Designing an antibody against an XRE family transcriptional regulator

The binder, an antibody Fv, covers a lysine- and arginine-rich surface of short helices and connecting loops near the N-terminus of a bacterial XRE family transcriptional regulator. All structures and outcomes here come from a structural model and are plausible but untested.

Target: MKEWLKAQGISYRKLASSMGSSAATVCKKLNGETPWQQRDLLFFHDKFGLSSDFVLGISSDADREEVA

Starting binder: VH: EVQLVESGGGLVQPGGSLRLSCAASGFTLTDYEMHWVRQAPGKGLEWVAYIDPEFDDTYYADSVKGRFTISADTSKNTAYLQMNSLRAEDTAVYYCAREREYQPGPAGGIEYWGQGTLVTVSS VL: DIQMTQSPSSLSASVGDRVTITCRASQSIGGWVAWYQQKPGKAPKLLIYSASRLQSGVPSRFSGSRSGTDFTLTISSLQPEDFATYYCQQDYTVWLTFGQGTKVEIK

In silico complex, binder last:
């Protein structure tokens, strides 16, 4: 997830702005220090087409399934 | 009161190096995303580099990757652009630029620009 | 790479005219577009952010709009101080991309 966002050029602050969150909270979630919530998973699906399995770190197949 | 002051520009031969400084006042550098944006004489704006000093996050334009390094010294509230292996096409006015403060919700754009420092690369 | 195709490259207009400048993004970027004004020898000045939001201190004759990947800057009634070069810029990624600019000249 974190590496995918870097490859897209999406900063923590821009992501946080889009999610209605703080950059620090987003950074913690990406580092695994704070859990993702259901609204976060819906956001990533709606915004980027990413599966919940990819966001949660269960699957690494985002580029094969959801990347436009 | 927010100010960005660039310095360190000048005339340099191809293959040479320069370090640009961006002294910030009226805000804390670690609270904002910062860019370098350049403009060749009579040409449009071209993005060069990005830093977020809080998260130590950097990005570079393909045209400068491996040659330029953006950094920040938070104790001096100053950002830097180290430019190595300079080429004639690097000739431009270089602007230091600060993003708008983000809040939850949509926000973006470069709110503050320095006055620029000229870098001339000629043989 | 997100390309911002700005048109026209230049235009001539009279004081009081309605002026429209457009940008097209090469992919979906939501509303992450900013517009800048630049006068000769000066740094750019932010006019519009988030496609349609007016920056503080910018006159209300400036407006921005979005239709899909097409973005528009409008000056409703051109004033003498509005003769300048205007740039659109995508802010969706940190790899900022600017349009090539539109020079607005006096007719």
């Amino acid at each position: 997830m974190k590496e995918w966002l870097k490859a897209q050029g999406i900063s923590y602050r821009k992501l946080a702005s889009s999610m209605g969150s703080s950059a620090a909270t987003v950074c913690k979630k990406l580092n695994g220090e704070t859990p993702w919530q259901q609204r976060d998973l819906l956001f990533f699906h709606d915004k980027f087409g990413l599966s919940s399995d990819f966001v949660l770190g269960i699957s690494s197949d985002a580029d094969r399934e959801e990347v436009a | 009161e927010v100010q960005l002051v660039e310095s360190g520009g000048g005339l340099v031969q191809p293959g040479g190096s320069l370090r640009l400084s961006c002294a910030a006042s009226g805000f804390t550098l670690t609270d904002y995303e910062m860019h370098w944006v350049r403009q060749a004489p009579g040409k449009g704006l071209e993005w060069v580099a990005y830093i977020d000093p809080e998260f130590d996050d950097t990005y570079y334009a393909d045209s400068v990757k491996g040659r330029f390094t953006i950094s920040a010294d938070t104790s001096k509230n100053t950002a830097y652009l180290q430019m190595n292996s300079l080429r004639a096409e690097d000739t431009a006015v270089y602007y230091c630029a600060r993003e708008r403060e983000y809040q939850p919700g949509p926000a973006g754009g470069i709110e503050y620009w320095g006055q620029g420092t000229l870098v001339t690369v000629s043989s | 790479d997100i390309q911002m195709t700005q048109s026209p490259s230049s235009l001539s207009a009279s004081v009081g005219d309605r002026v429209t400048i457009t940008c097209r993004a090469s992919q979906s970027i939501g509303g992450w577009v900013a517009w800048y004004q630049q006068k000769p020898g000066k740094a750019p000045k932010l006019l519009i952010y988030s496609a349609s939001r007016l920056q503080s201190g910018v006159p209300s004759r400036f407006s921005g709009s979005r239709s899909g990947t097409d973005f528009t800057l409008t000056i409703s009634s051109l004033q003498p101080e509005d003769f300048a070069t205007y740039y659109c810029q995508q802010d969706y990624t940190v790899w900022l991309t600017f349009g090539q600019g539109t020079k607005v000249e006096i007719k």

H: and L: mark heavy- and light-chain residues, numbered sequentially along each chain; target residues have no prefix. Each design is made from, and compared with, the best so far, called the reference.

True or false: H:phenylalanine 55 to tyrosine with L:aspartate 91 to phenylalanine makes a weaker binder.

Prediction: True, much weaker. In the reference, H:Phe55 in CDR-H2 rests against Tyr12, Ala23 and Cys27, while L:Asp91 in CDR-L3 forms a salt bridge with Lys14. The variant cannot be placed reliably. A hydroxyl in a largely nonpolar patch, or a bulky ring beside the lysine, could be responsible.

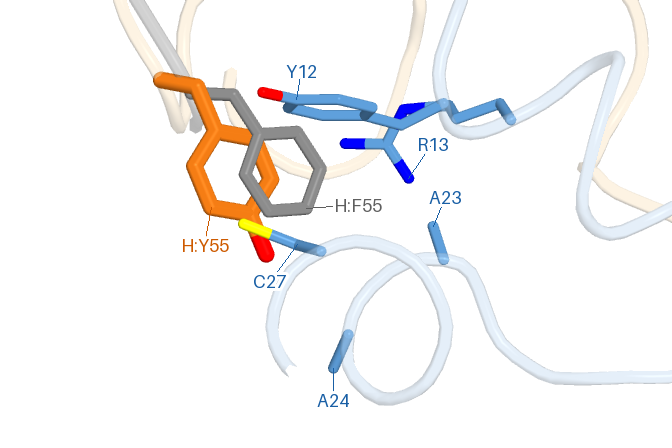
H:phenylalanine 55 to tyrosine, overlaid on the reference pose near Tyr12, Ala23 and Cys27, with the old side chain gray, the new orange and the target blue. Dashes in these pictures mark polar contacts in a single prediction; the text follows the consensus of the predictions, so the two can differ.

If built, would H:proline 104 to arginine with H:alanine 107 to glutamate beat the reference?

Prediction: Probably not; they would be even. The original CDR-H3 residues only graze Ser17, and their charged replacements find no lasting partner.

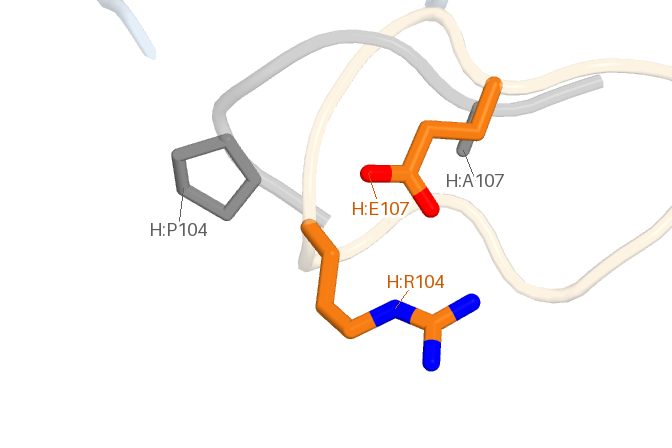
H:proline 104 to arginine and H:alanine 107 to glutamate, with no target residue close enough to draw.

Would I regret ordering H:glutamate 33 to tryptophan with H:tyrosine 59 to glutamine?

Prediction: Probably; binding gets far worse. H:Glu33 in CDR-H1 hydrogen-bonds to Ser11 and lies against Arg13, while H:Tyr59 in CDR-H2 covers Lys6 and Gly9. Losing the acid or the flat ring could explain why no dependable pose emerges.

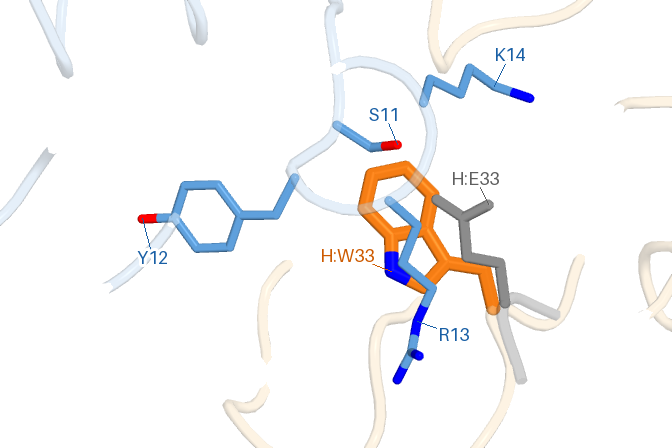
H:glutamate 33 to tryptophan, overlaid on the reference pose near Ser11 and Arg13.

True or false: H:glutamate 33 to tyrosine with H:glutamate 54 to aspartate would outperform the reference.

Prediction: False, it would underperform badly. The pose is again uncertain. In CDR-H2, the shorter acid might miss the salt bridge H:Glu54 makes with Arg13. Still, both designs with an aromatic at H:33 fare very poorly, suggesting that this spot suits an acid better than a ring.

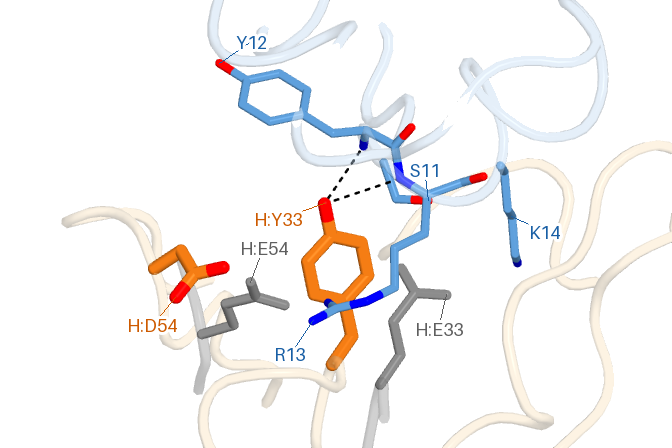
H:glutamate 33 to tyrosine and H:glutamate 54 to aspartate near Ser11 and Arg13.

How do H:aspartate 31 to asparagine, H:tyrosine 59 to leucine and H:proline 104 to leucine change binding?

Prediction: They erode it. H:Asp31 in CDR-H1 has a backbone hydrogen bond with Arg13, and H:Pro104 contributes little contact. Leucine may cover Lys6 and Gly9 less well than H:Tyr59, but with no trustworthy pose the cause stays open.

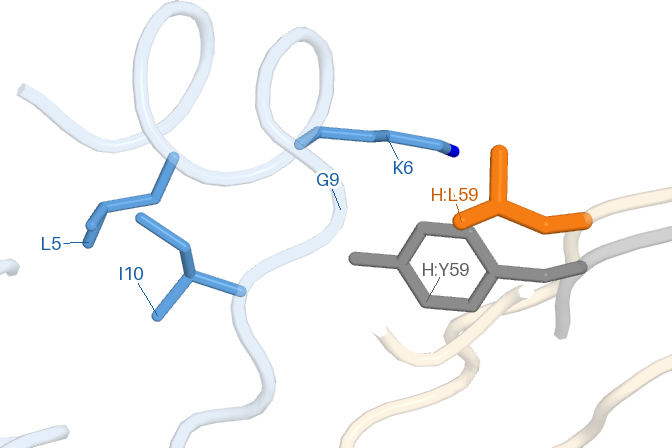
H:tyrosine 59 to leucine near Lys6 and Gly9.

If the binder carried H:threonine 30 to arginine and H:tyrosine 102 to phenylalanine, would binding strengthen?

Prediction: No, it would stay about the same. In CDR-H1, H:30 loses its backbone hydrogen bond with Arg13. In CDR-H3, H:Phe102 gives up the hydrogen bond to Lys14 and the contact with Ser17, yet still lies against Arg13 and Lys14. The ring seems to matter more than its hydroxyl.

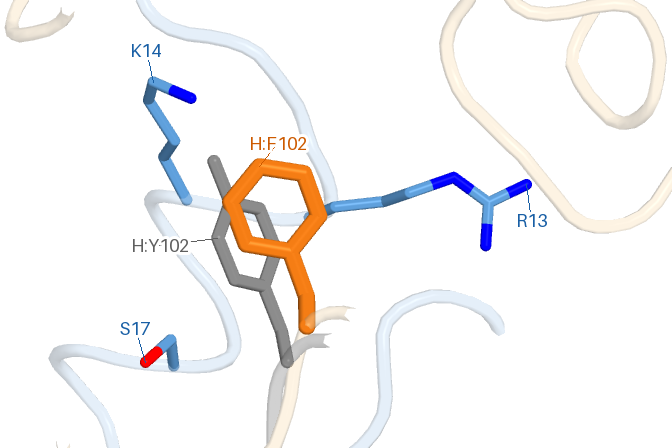
H:tyrosine 102 to phenylalanine near Arg13, Lys14 and Ser17.

True or false: H:tyrosine 32 to asparagine with H:phenylalanine 55 to leucine weakens binding.

Prediction: True, it becomes weaker. H:Asn32 in CDR-H1 loses a faint contact with Arg13, and H:Leu55 keeps Tyr12 but no longer reaches Ala23 or Cys27. Backbone hydrogen bonds from H:Thr30 to Arg13 and H:Thr58 to Lys6 also vanish, as does H:Tyr59's contact with Gly9. Leucine may be too small for this patch.

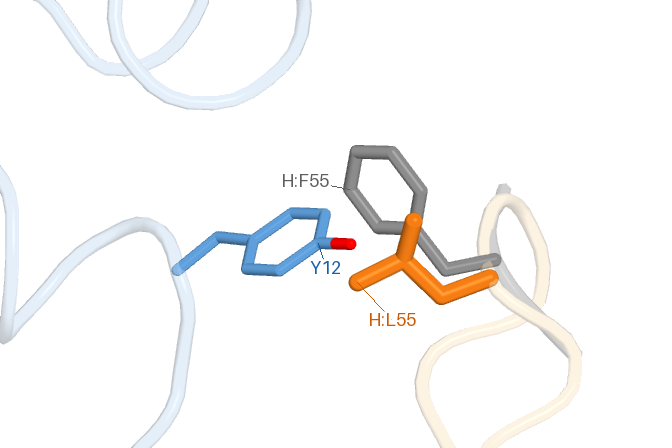
H:phenylalanine 55 to leucine beside Tyr12, with the old binder overlaid on the new pose.

Would a variant with H:aspartate 57 to serine, H:alanine 107 to proline and L:aspartate 91 to serine beat the reference?

Prediction: Probably not; expect a draw. H:Ser57 in CDR-H2 drops the salt bridge to Lys6, L:Ser91 drops the one to Lys14, and H:Pro107 merely brushes Lys14 and Ser17. These bridges appear dispensable, so the earlier phenylalanine at L:91, if it did harm, more likely did so through bulk.

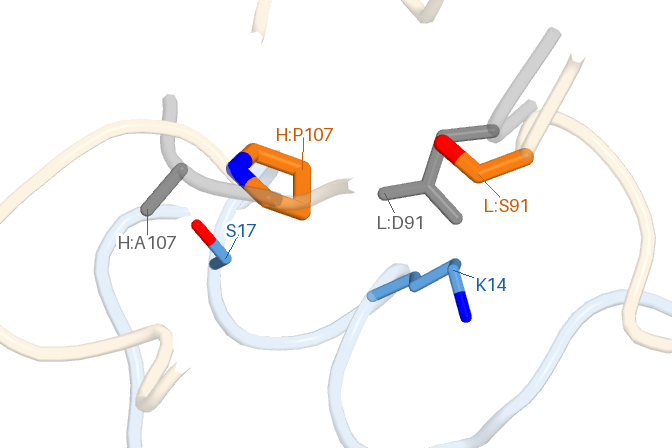
L:aspartate 91 to serine and H:alanine 107 to proline near Lys14 and Ser17.

Is H:aspartate 31 to lysine with L:tryptophan 95 to histidine an order I would regret?

Prediction: Not really; binding is essentially unchanged. H:Lys31 loses the backbone hydrogen bond with Arg13. In CDR-L3, L:Trp95 spans Ala7, Gln8 and Gly9, whereas the smaller histidine just skims Gly9. The contacts do not explain why these losses cost so little.

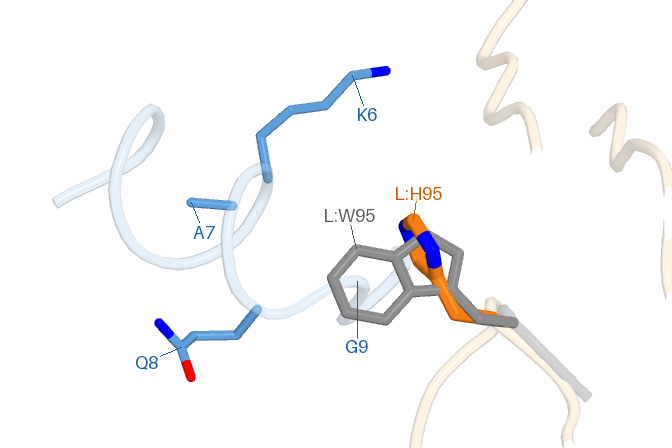
L:tryptophan 95 to histidine near Ala7, Gln8 and Gly9.

True or false: H:proline 104 to leucine with L:tryptophan 95 to threonine would outperform the reference.

Prediction: False, it would underperform. Neither new residue holds on to the target, and H:Asp31's hydrogen bond with Arg13 and L:Asp91's bridge to Lys14 disappear. L:95 may need a ring, although H:Leu104 appears only in weaker designs and could share the blame.

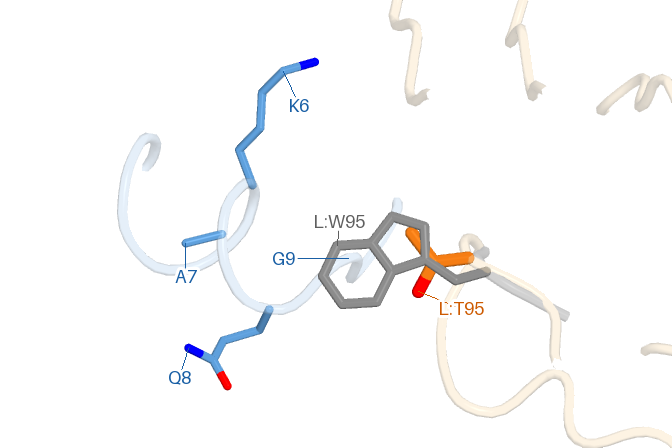
L:tryptophan 95 to threonine near Ala7, Gln8 and Gly9.

Briefly, what do H:aspartate 52 to glutamate and L:threonine 93 to serine do to binding?

Prediction: They weaken it. H:Asp52 in CDR-H2 forms a salt bridge with Arg13, and L:Thr93 in CDR-L3 sits against Gly9. These conservative mutations leave the pose unresolved, hinting that the acid's length or threonine's methyl group matters.

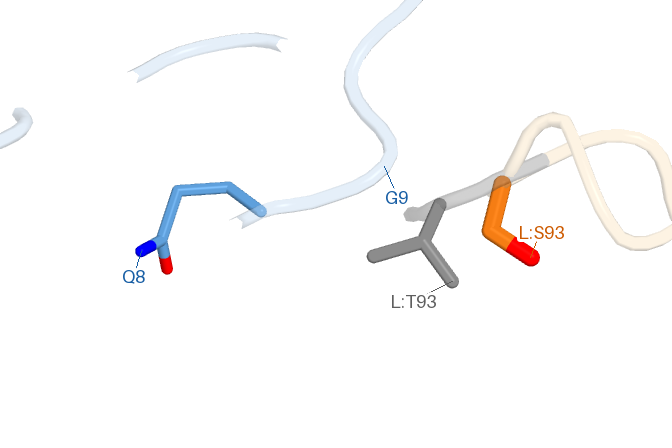
L:threonine 93 to serine near Gln8 and Gly9.

With H:tyrosine 59 to tryptophan and H:glycine 105 to tyrosine, would binding get stronger?

Prediction: Yes, it would, and this becomes the reference. H:Trp59 keeps Lys6 and Gly9, extends to Ile10 and Ser11, and hydrogen-bonds to the Lys6 backbone. L:Val94 gains contact with Lys14. In CDR-H3, H:Tyr105 loses glycine's hydrogen bonding with Ser17, so tryptophan's broad ring and NH donor are the likelier source of the gain, though neither mutation is tested alone.

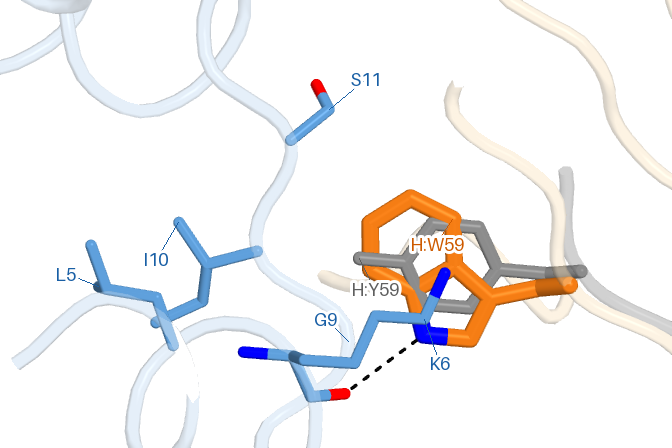
H:tyrosine 59 to tryptophan near Lys6, Gly9, Ile10 and Ser11.

True or false: H:glutamate 54 to serine with L:valine 94 to isoleucine makes a weaker binder.

Prediction: True, binding weakens. H:Ser54 gives up the salt bridge to Arg13. L:Ile94 in CDR-L3 keeps Gly9 and Ser11 but loses Lys14. Although H:Phe55 gains Ala24, H:Thr58 and H:Trp59 lose their hydrogen bonds with Lys6, so the larger isoleucine may nudge the interface out of line.

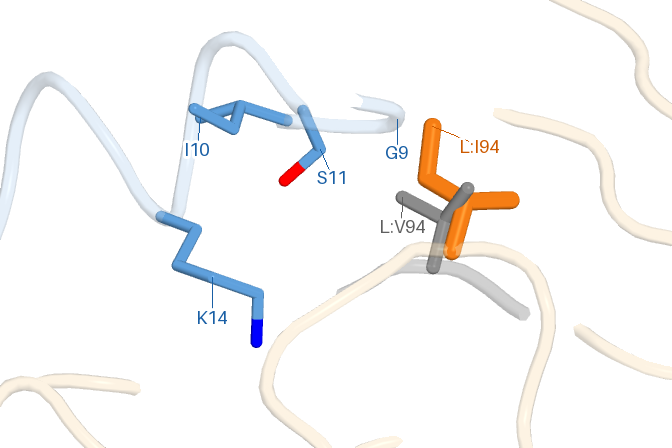
L:valine 94 to isoleucine near Gly9, Ser11 and Lys14.

Assuming H:aspartate 57 to serine with H:proline 106 to valine were built, would it beat the reference?

Prediction: Most likely, yes, and it becomes the new reference. The Lys6 salt bridge goes again, H:Val106 lightly meets Ser17, and H:Tyr105 gains a backbone-to-backbone hydrogen bond with Ser17. Removing proline plausibly frees CDR-H3 to settle against that helix.

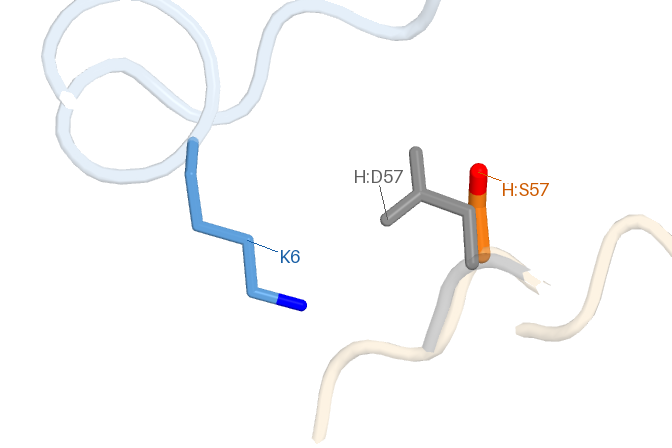
H:aspartate 57 to serine near Lys6.

Would I regret ordering H:proline 53 to valine, H:glutamate 54 to lysine and H:glycine 109 to alanine?

Prediction: No, binding improves, and all three are carried forward. H:53 in CDR-H2 and H:109 in CDR-H3 stay clear of the target, and H:Lys54 loses the bridge to Arg13. H:Glu99, however, regains a salt bridge with Lys14 seen in the starting binder. The benefit may come through loop shape. An acid at H:54 appears unnecessary, casting more suspicion on the earlier L:Ile94.

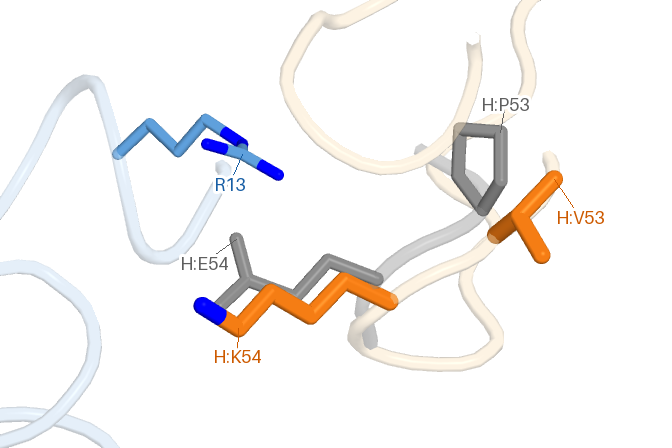
H:glutamate 54 to lysine and H:proline 53 to valine near Arg13.

True or false: H:glycine 108 to proline with L:tyrosine 92 to phenylalanine would outperform the reference.

Prediction: False, it would fall short. H:Pro108 comes into light contact with Lys14, and L:Phe92 in CDR-L3 loses faint contacts with Lys47 and Phe48. H:Trp59 picks up Ile10 and Ser11, but H:Tyr102 leaves Arg13 and Lys14 for Ala16. A rigid proline may distort CDR-H3 and displace that ring.

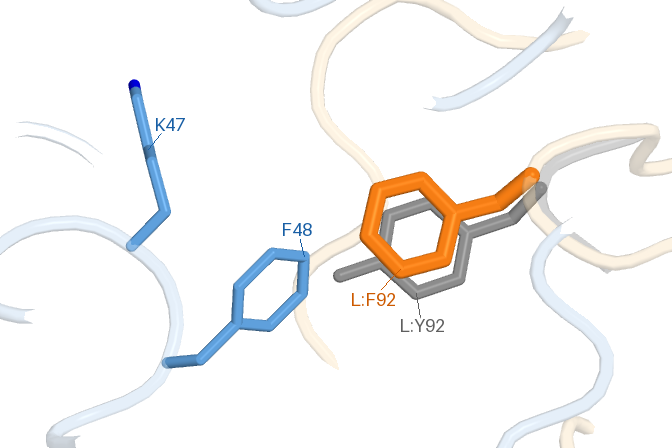
L:tyrosine 92 to phenylalanine near Lys47 and Phe48.

The best design overall carries H:Val53, H:Lys54, H:Ser57, H:Trp59, H:Tyr105, H:Val106 and H:Ala109, and is predicted to bind far better than the starting binder. In its confidently modelled interface, H:Tyr105 now lies across Ser18, Met19 and Gly20.

Final binder: VH: EVQLVESGGGLVQPGGSLRLSCAASGFTLTDYEMHWVRQAPGKGLEWVAYIDVKFDSTWYADSVKGRFTISADTSKNTAYLQMNSLRAEDTAVYYCAREREYQPYVAGAIEYWGQGTLVTVSS VL: DIQMTQSPSSLSASVGDRVTITCRASQSIGGWVAWYQQKPGKAPKLLIYSASRLQSGVPSRFSGSRSGTDFTLTISSLQPEDFATYYCQQDYTVWLTFGQGTKVEIK

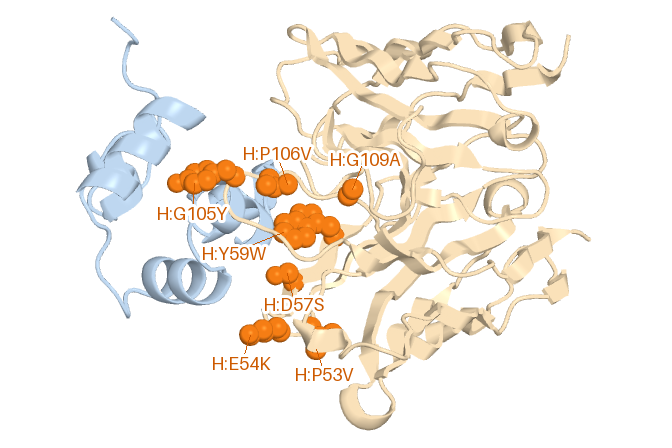
The whole final complex, with the target pale blue, the binder pale orange and the mutated side chains as orange spheres.

What does this target want from a binder? The predictions favor surrounding Arg13 and Lys14 with the acids H:Glu33, H:Asp52 and H:Glu99 and an aromatic ring at H:102. They favor phenylalanine at H:55 against Tyr12, Ala23 and Cys27, and tryptophan at H:59 over Lys6 and Gly9. Around Gly9 they favor the compact L:Thr93 and L:Val94 and a ring at L:95, and at Ser17 a CDR-H3 backbone free to hydrogen-bond. The acids at H:31, H:54, H:57 and L:91 look replaceable.

The predictions argue against aromatics at H:33 or L:91, smaller nonaromatic residues at H:55 or H:59, a longer acid at H:52 and proline at H:108. Because every design combines mutations, each single-position preference remains an inference.